# Design review: a minibinder against FAD assembly factor SdhE

The target is SdhE from Alphaproteobacteria, an assembly factor that helps attach the FAD cofactor to succinate dehydrogenase. The sequence used here may cover only one domain of the protein.

Target sequence: MTNKEILKKQIIYRSTHRGTKEMDLLLGNFVKKNIGKFTDSELKDLENLLEIDDEILLKWFFGKNNKNLVPLSKISKMFKEFKS

Starting binder, 93 residues: MSEKERKRVSRKELEKLLEEGKEEVREYIEEFIRENGPNVSDEKLEELMDEAGKRGIDFLVKNGVKLSSSLAMKLRDAFVKELLMLLSEYQNQ

The site on SdhE runs along a helical face made of I6, K9, Q10, Y13 and R14, flanked by the loop residues M1, H17, R18 and D53. All structures and binding effects described here come from computation, and none has been measured.

The starting binder meets this site with its second and third helices. From helix 2, D42 forms a salt bridge with target K9, L45 rests against that same lysine, M49 lies on target Y13, and D50 hydrogen-bonds to target H17. Helix 3 spans the site, from binder M73 against target R18 to binder S88, Q91 and N92, which hydrogen-bond to the backbone of target M1.

Each candidate is made from the reference, the best design so far, and compared with it. Edits always refer to binder residues.

## Along helix 3 and its neighbour on helix 2

S70→N, near the start of helix 3, leaves the modelled interaction about as strong as before. The serine only grazes target D53, whereas the longer asparagine lies against it and donates a hydrogen bond. A polar contact at the edge of an interface may do little more than replace bonds to water, which could explain the lack of gain. The starting design remains the reference.

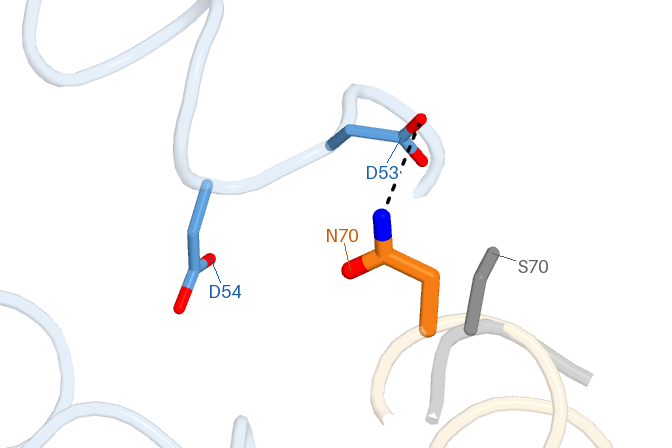
S70→N beside target D53 and D54, with the old side chain in gray, the new one in orange and target residues in blue. These views use one predicted model apiece and draw its polar contacts as dashes; the description keeps to bonds found in a majority of the models.

The next candidate combines M49→Q on helix 2 with L84→I, L87→V and S88→N on helix 3, and its predicted affinity is far lower. In the reference, M49 covers target Y13, L84 sits among target I6, K9 and Q10, L87 brushes target M1, and S88 bonds to the M1 backbone. The edited binder cannot be placed on the target with confidence, so its new contacts are unknown. Disrupted nonpolar packing is a plausible cause, but no single edit can be blamed, and none is kept.

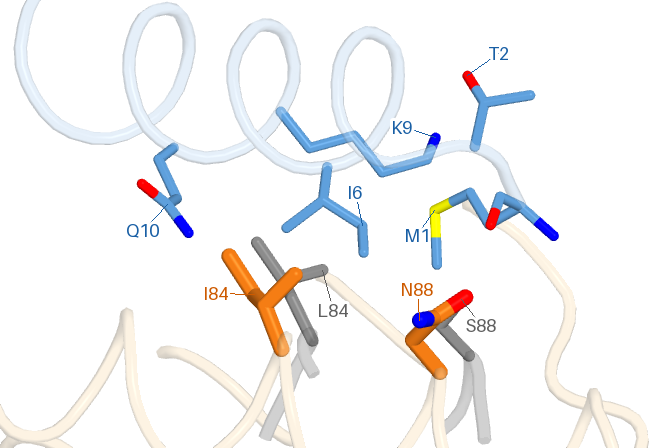
L84→I and S88→N near target M1, I6, K9 and Q10.

D77→Y, in the middle of helix 3, is predicted to be advantageous. The aspartate hydrogen-bonds to target Q10 and forms a salt bridge with target R14. Tyrosine gives up that charge pair, lies against target Y13 and R14, and reaches the backbone of target H17 with a hydrogen bond, while its own backbone bonds to Q10. Broader packing with a polar anchor probably outweighs the lost salt bridge. This candidate becomes the reference.

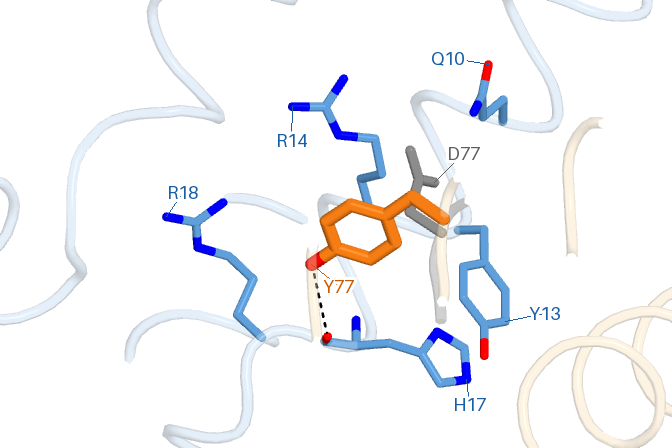
D77→Y among target Q10, Y13, R14 and H17.

With Y77→E, predicted affinity is essentially unchanged. Glutamate loses the hydrogen bonds to target Q10 and H17, but stays against Y13 and R14 and restores the R14 salt bridge. Elsewhere, binder E46 gains a salt bridge with target K32. An aromatic ring therefore seems dispensable in this setting, perhaps because glutamate, unlike the shorter aspartate, can both reach Y13 and hold a polar partner. The reference keeps Y77.

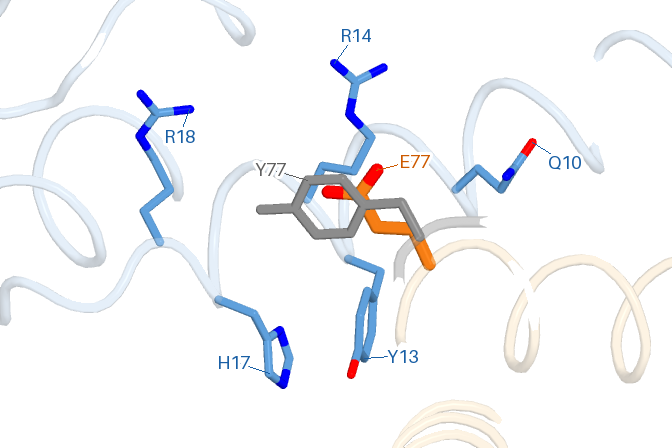
Y77→E with target Y13, R14 and H17.

When R26→K on helix 1 joins Y77→T, S88→G and Q91→M on helix 3, the modelled interaction gets much weaker. Position 26 has no lasting contact with the target in either form. Threonine still meets target Y13 and R14 but lacks the tyrosine's hydrogen bonds. Glycine and methionine both give up bonds to the backbone of target M1, and glycine also leaves target I6 and tends to destabilize helices. Losing anchors in two regions may explain the size of the drop, although the edits cannot be separated. All are discarded.

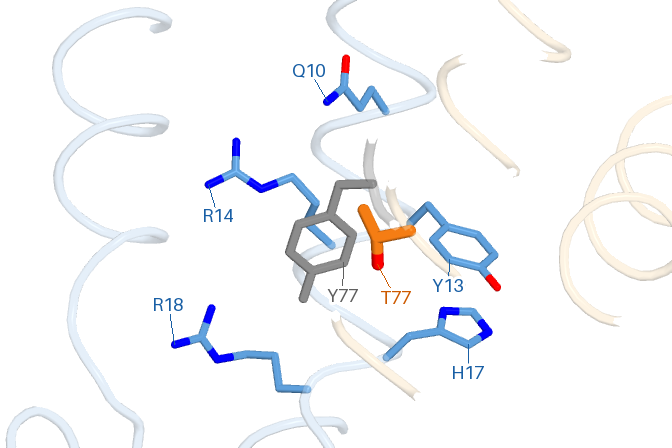
Y77→T facing target Y13, R14 and H17.

## The patch around target Y13, H17 and R18

D50→A, on helix 2, is predicted to be damaging. In the current reference, the aspartate hydrogen-bonds to both Y13 and H17 of the target. Alanine has no polar side-chain group and makes no persistent contact, which suggests that these bonds contribute to the interface. D50 stays.

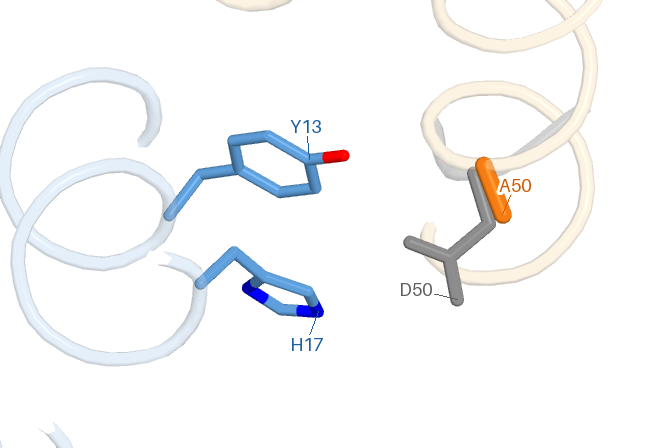
D50→A opposite target Y13 and H17.

D50→E also lowers predicted affinity. Glutamate keeps the negative charge and adds a methylene group, yet it only skims target Y13 and H17 and bonds to neither. Taken with the alanine result, this suggests that the position needs a carboxylate at the distance aspartate provides, with charge alone being insufficient. The edit is dropped.

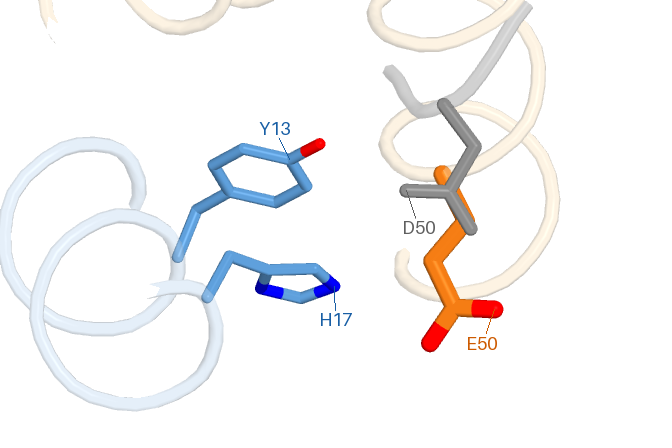
D50→E opposite target Y13 and H17.

With M73→R, early in helix 3, the modelled interaction gets stronger. Methionine rests against target R18, and arginine preserves that contact while adding a salt bridge to target D53. A long chain with a charged tip is chemically suited to both roles, though this comparison does not establish that the bridge itself causes the gain. R73 joins Y77 in the reference.

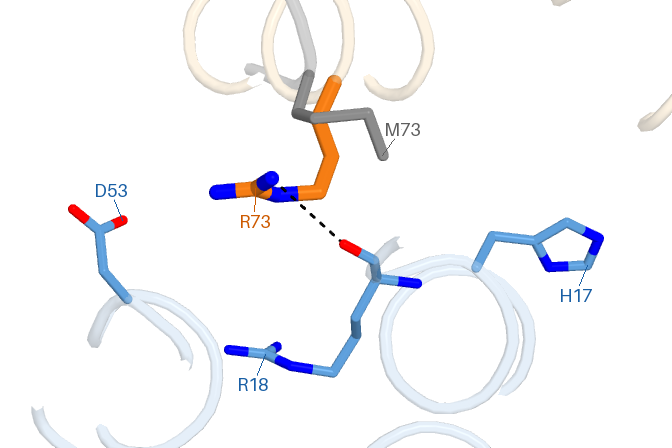
M73→R near target H17, R18 and D53.

Together, L45→Y and M49→W on helix 2 and R76→L and Y77→W on helix 3 are predicted to be severely damaging. In the reference, L45 meets target K9, M49 and Y77 both lie on target Y13, and R76 lightly touches target Y13 and H17. Y77 also bonds to the backbone of target R14 and H17. No reliable bound arrangement emerges for the candidate. Three enlarged side chains may overcrowd the centre of the site, but that remains a guess, and the reference stands.

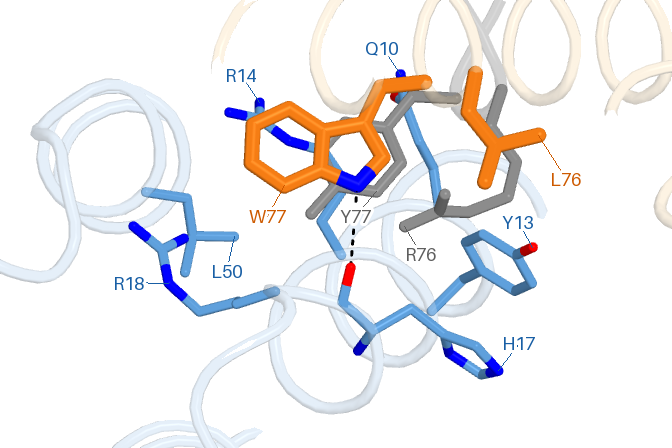
Y77→W and R76→L around target Y13, R14, H17 and R18.

## Helix 1 and the end of helix 3

Y28→F is predicted to be tolerated, with no clear gain or loss. The edit removes a hydroxyl group from helix 1, where neither ring is in regular contact with the target. A neutral result fits that location, and Y28 is retained.

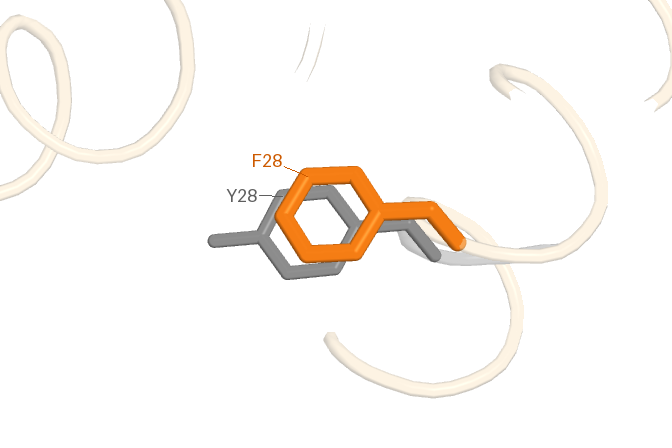
Y28→F, with no target residue close enough to be drawn.

N92→L, at the end of helix 3, leaves predicted affinity about level. Leucine cannot reproduce the asparagine's hydrogen bond to the backbone of target M1, and the salt bridge between binder R73 and target D53 also disappears. Neither contact appears essential here, possibly, in the case of M1, because binder S88 and Q91 still hold it. The edit is not adopted.

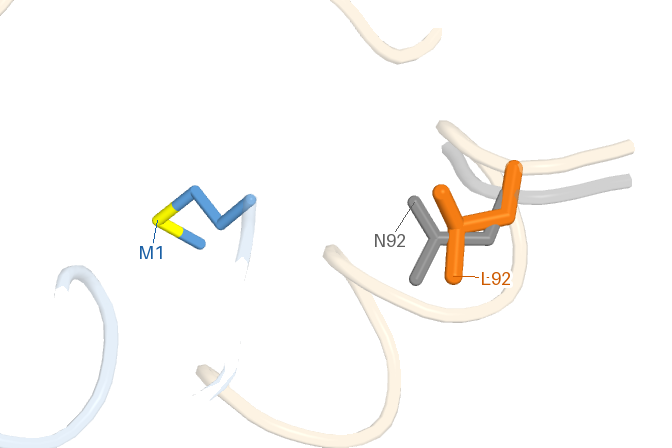
N92→L next to target M1.

## The central face at target Q10 and R14

A candidate carrying E24→K on helix 1 and S69→P, K81→D and E82→K on helix 3 has higher predicted affinity. Of these positions, only 81 consistently touches the target. Lysine there simply leans on target Q10, while aspartate keeps that contact, adds a hydrogen bond to it, and forms a salt bridge with target R14. Contact with target I6 also passes from binder L84 to M85.

Replacing a positive charge with a negative one beside R14 is an appealing explanation, since that arginine lost its acidic partner with D77→Y. However, K81→D is never tested alone, and the other edits could affect the binder's fold or charge distribution. All four are carried into the reference.

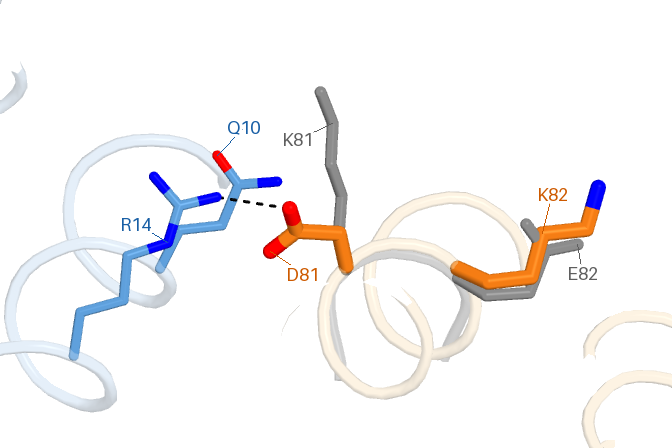
K81→D and E82→K with target Q10 and R14.

Combining D42→Y and M49→Y on helix 2 with K74→H and Y77→E on helix 3 makes the modelled interaction weaker. Y42 loses the salt bridge to target K9 and only brushes target K32, Y49 stays on target Y13, and H74 gives up a faint contact with target D53. E77 pairs with target R14 but loses the tyrosine's bonds to the target backbone and comes close to the like-charged target E51. Binder D50 and R76 also lose their bonds to target H17, and M85 leaves target I6.

Glutamate at 77 is tolerated in the earlier reference, but it may have less to offer now that binder D81 pairs with R14. The other edits could equally be responsible, and the set is rejected.

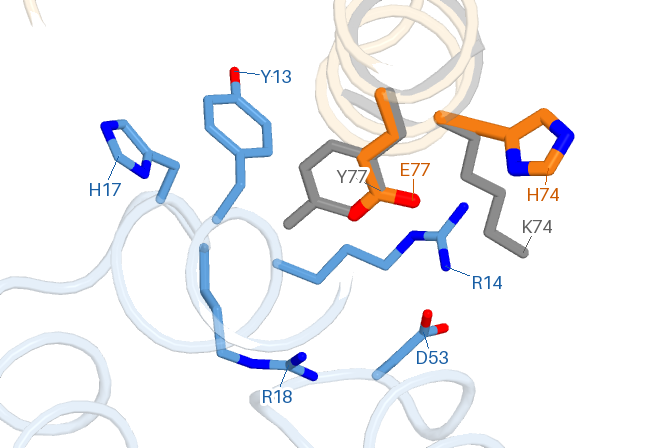
Y77→E and K74→H near target Y13, R14, H17 and D53.

Predicted affinity is lower with Y77→P. Proline still touches target Y13 and R14, but loses the contact with H17 and the bonds to the target backbone. Binder R76 releases target H17 and M85 releases target I6, while R73 gains a bond to the backbone of target R18. The missing polar anchor is a likely cause, perhaps compounded by the strain of a proline in mid-helix. Y77 remains.

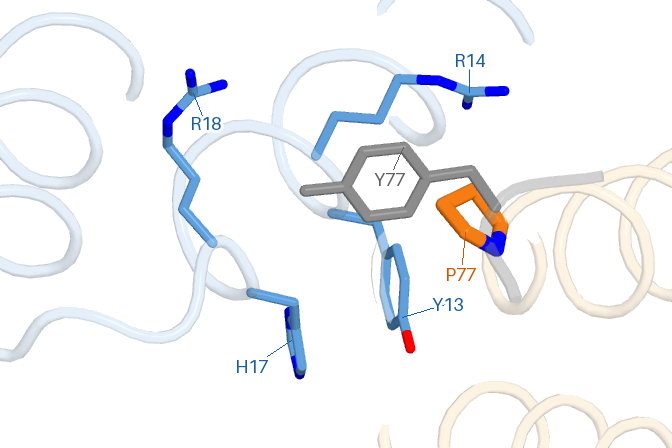
Y77→P beside target Y13, R14, H17 and R18.

## Helix 3 opposite the target loops

K74→R makes no appreciable difference to the modelled interaction. Lysine has only a glancing contact with target D53, and arginine settles on no target partner at all. Both carry a positive charge at what seems to be a peripheral position, and the reference keeps K74.

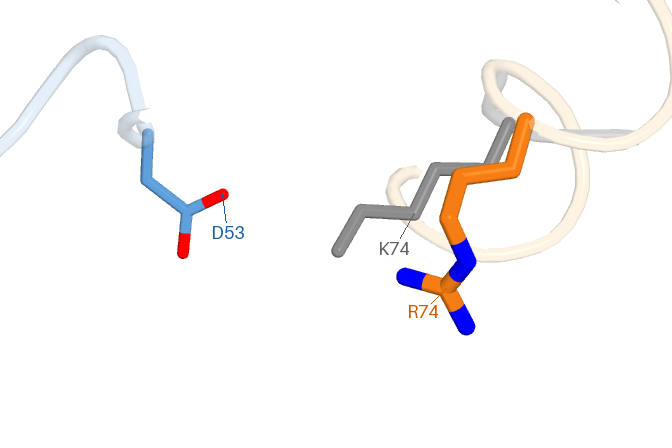
K74→R near target D53.

R73→P is predicted to be tolerated, performing about as well as the reference. Proline remains against target R18 and loses the salt bridge to target D53, but it also removes a positive charge close to R18. Binder M49 gains contact with target K9 and R76 with target Y13, while R76 and N92 lose their bonds to the target backbone.

These changes may offset one another, and proline is usually less disruptive near the start of a helix. Still, methionine also touches R18 without a salt bridge, so the contacts do not fully explain why arginine improves on it and only matches proline in this later setting. R73 is kept.

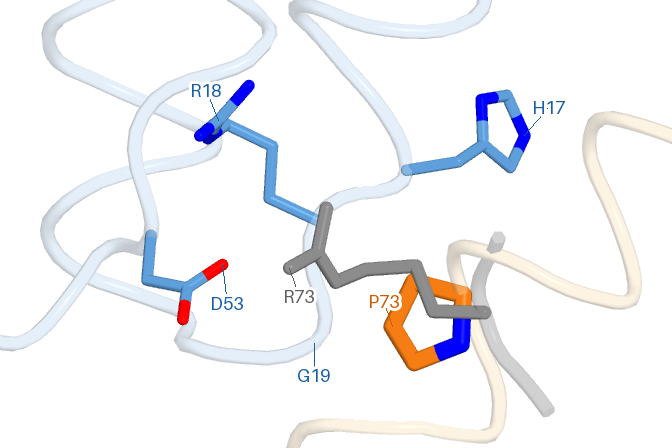
R73→P beside target H17, R18, G19 and D53.

Y77→T, now on its own, weakens the modelled interaction. The short, branched side chain touches only target R14, losing Y13, H17 and the backbone hydrogen bonds. Binder D50 and R76 also lose their bonds to target H17, and R73 exchanges its salt bridge with target D53 for a bond to the R18 backbone. Threonine appears too short to span this patch, and the wider losses suggest that tyrosine helps keep neighbouring contacts aligned. The reference is unchanged.

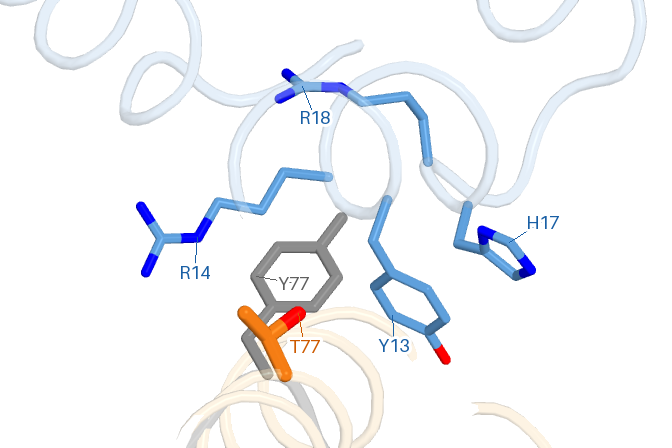
Y77→T with target Y13, R14, H17 and R18.

## Packing against target M1, I6 and Y13

S88→Y, late in helix 3, is predicted to be damaging. Serine fits against target M1 and I6 and hydrogen-bonds to the M1 backbone. Tyrosine extends the packing to target T2 but loses that bond, and binder M85 comes away from I6. A small side chain with a well-placed hydroxyl seems more useful here than extra surface, so S88 stays.

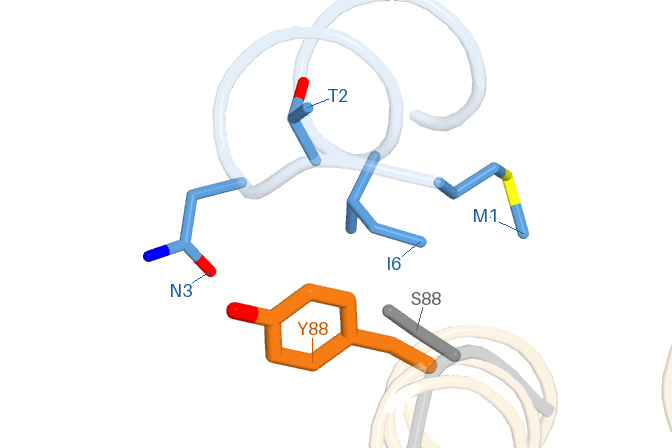
S88→Y against target M1, T2, N3 and I6.

V80→L, in the middle of helix 3, gives lower predicted affinity. Both side chains rest on target Y13. The candidate even adds contacts, with binder E46 meeting target H17 and D50 touching and bonding to Y13, so the contacts do not explain the loss. The longer leucine may fit less comfortably against the ring. V80 is retained.

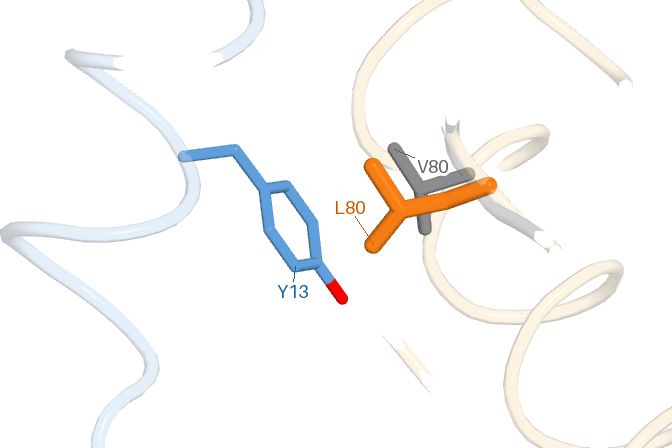
V80→L against target Y13.

## The whole interface

The best design overall carries E24→K, S69→P, M73→R, D77→Y, K81→D and E82→K. Its predicted affinity is far higher than that of the starting binder, and its interface is modelled with confidence.

Final binder sequence: MSEKERKRVSRKELEKLLEEGKEKVREYIEEFIRENGPNVSDEKLEELMDEAGKRGIDFLVKNGVKLSPSLARKLRYAFVDKLLMLLSEYQNQ

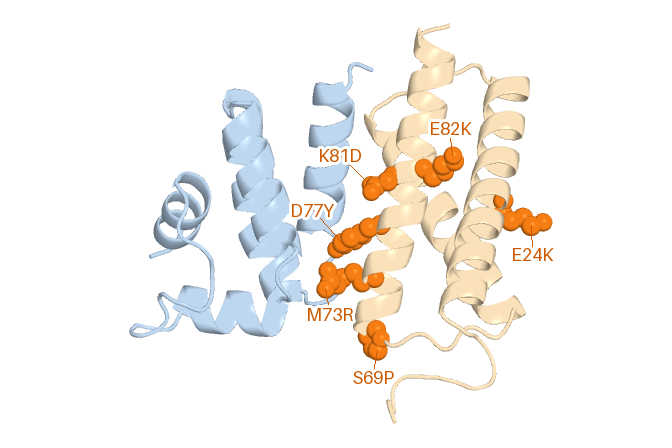
The final complex, with the target in pale blue, the binder in pale orange and the side chains that differ from the start as orange spheres.

At the centre of the site, the predictions favor a side chain at binder position 77 that reaches across target Y13 and R14 and also makes a polar contact. Tyrosine does this through the target backbone, and glutamate matches it in a design without D81, whereas aspartate, threonine and proline fall short. Around it, the favored design has aspartate at 50 for target H17, in preference to alanine or glutamate, and valine at 80 against target Y13, in preference to leucine.

The target's basic helix is met by acidic binder residues, with D42 at target K9 and D81 at target Q10 and R14. Nonpolar L45, M49, L84 and M85 on the binder supply the surrounding packing, although none of these six positions is tested alone. At the ends of the site, the predictions favor a small hydrogen-bonding serine at 88 and arginine over methionine at 73, where proline is also tolerated. The edits tried at binder positions 28, 70, 74 and 92 make little difference.

The predictions argue against adding bulk at 80 or 88, removing or displacing the carboxylate at 50, and leaving 77 without a polar anchor. They also suggest caution in changing several contact residues together, since every candidate that does so has lower predicted affinity.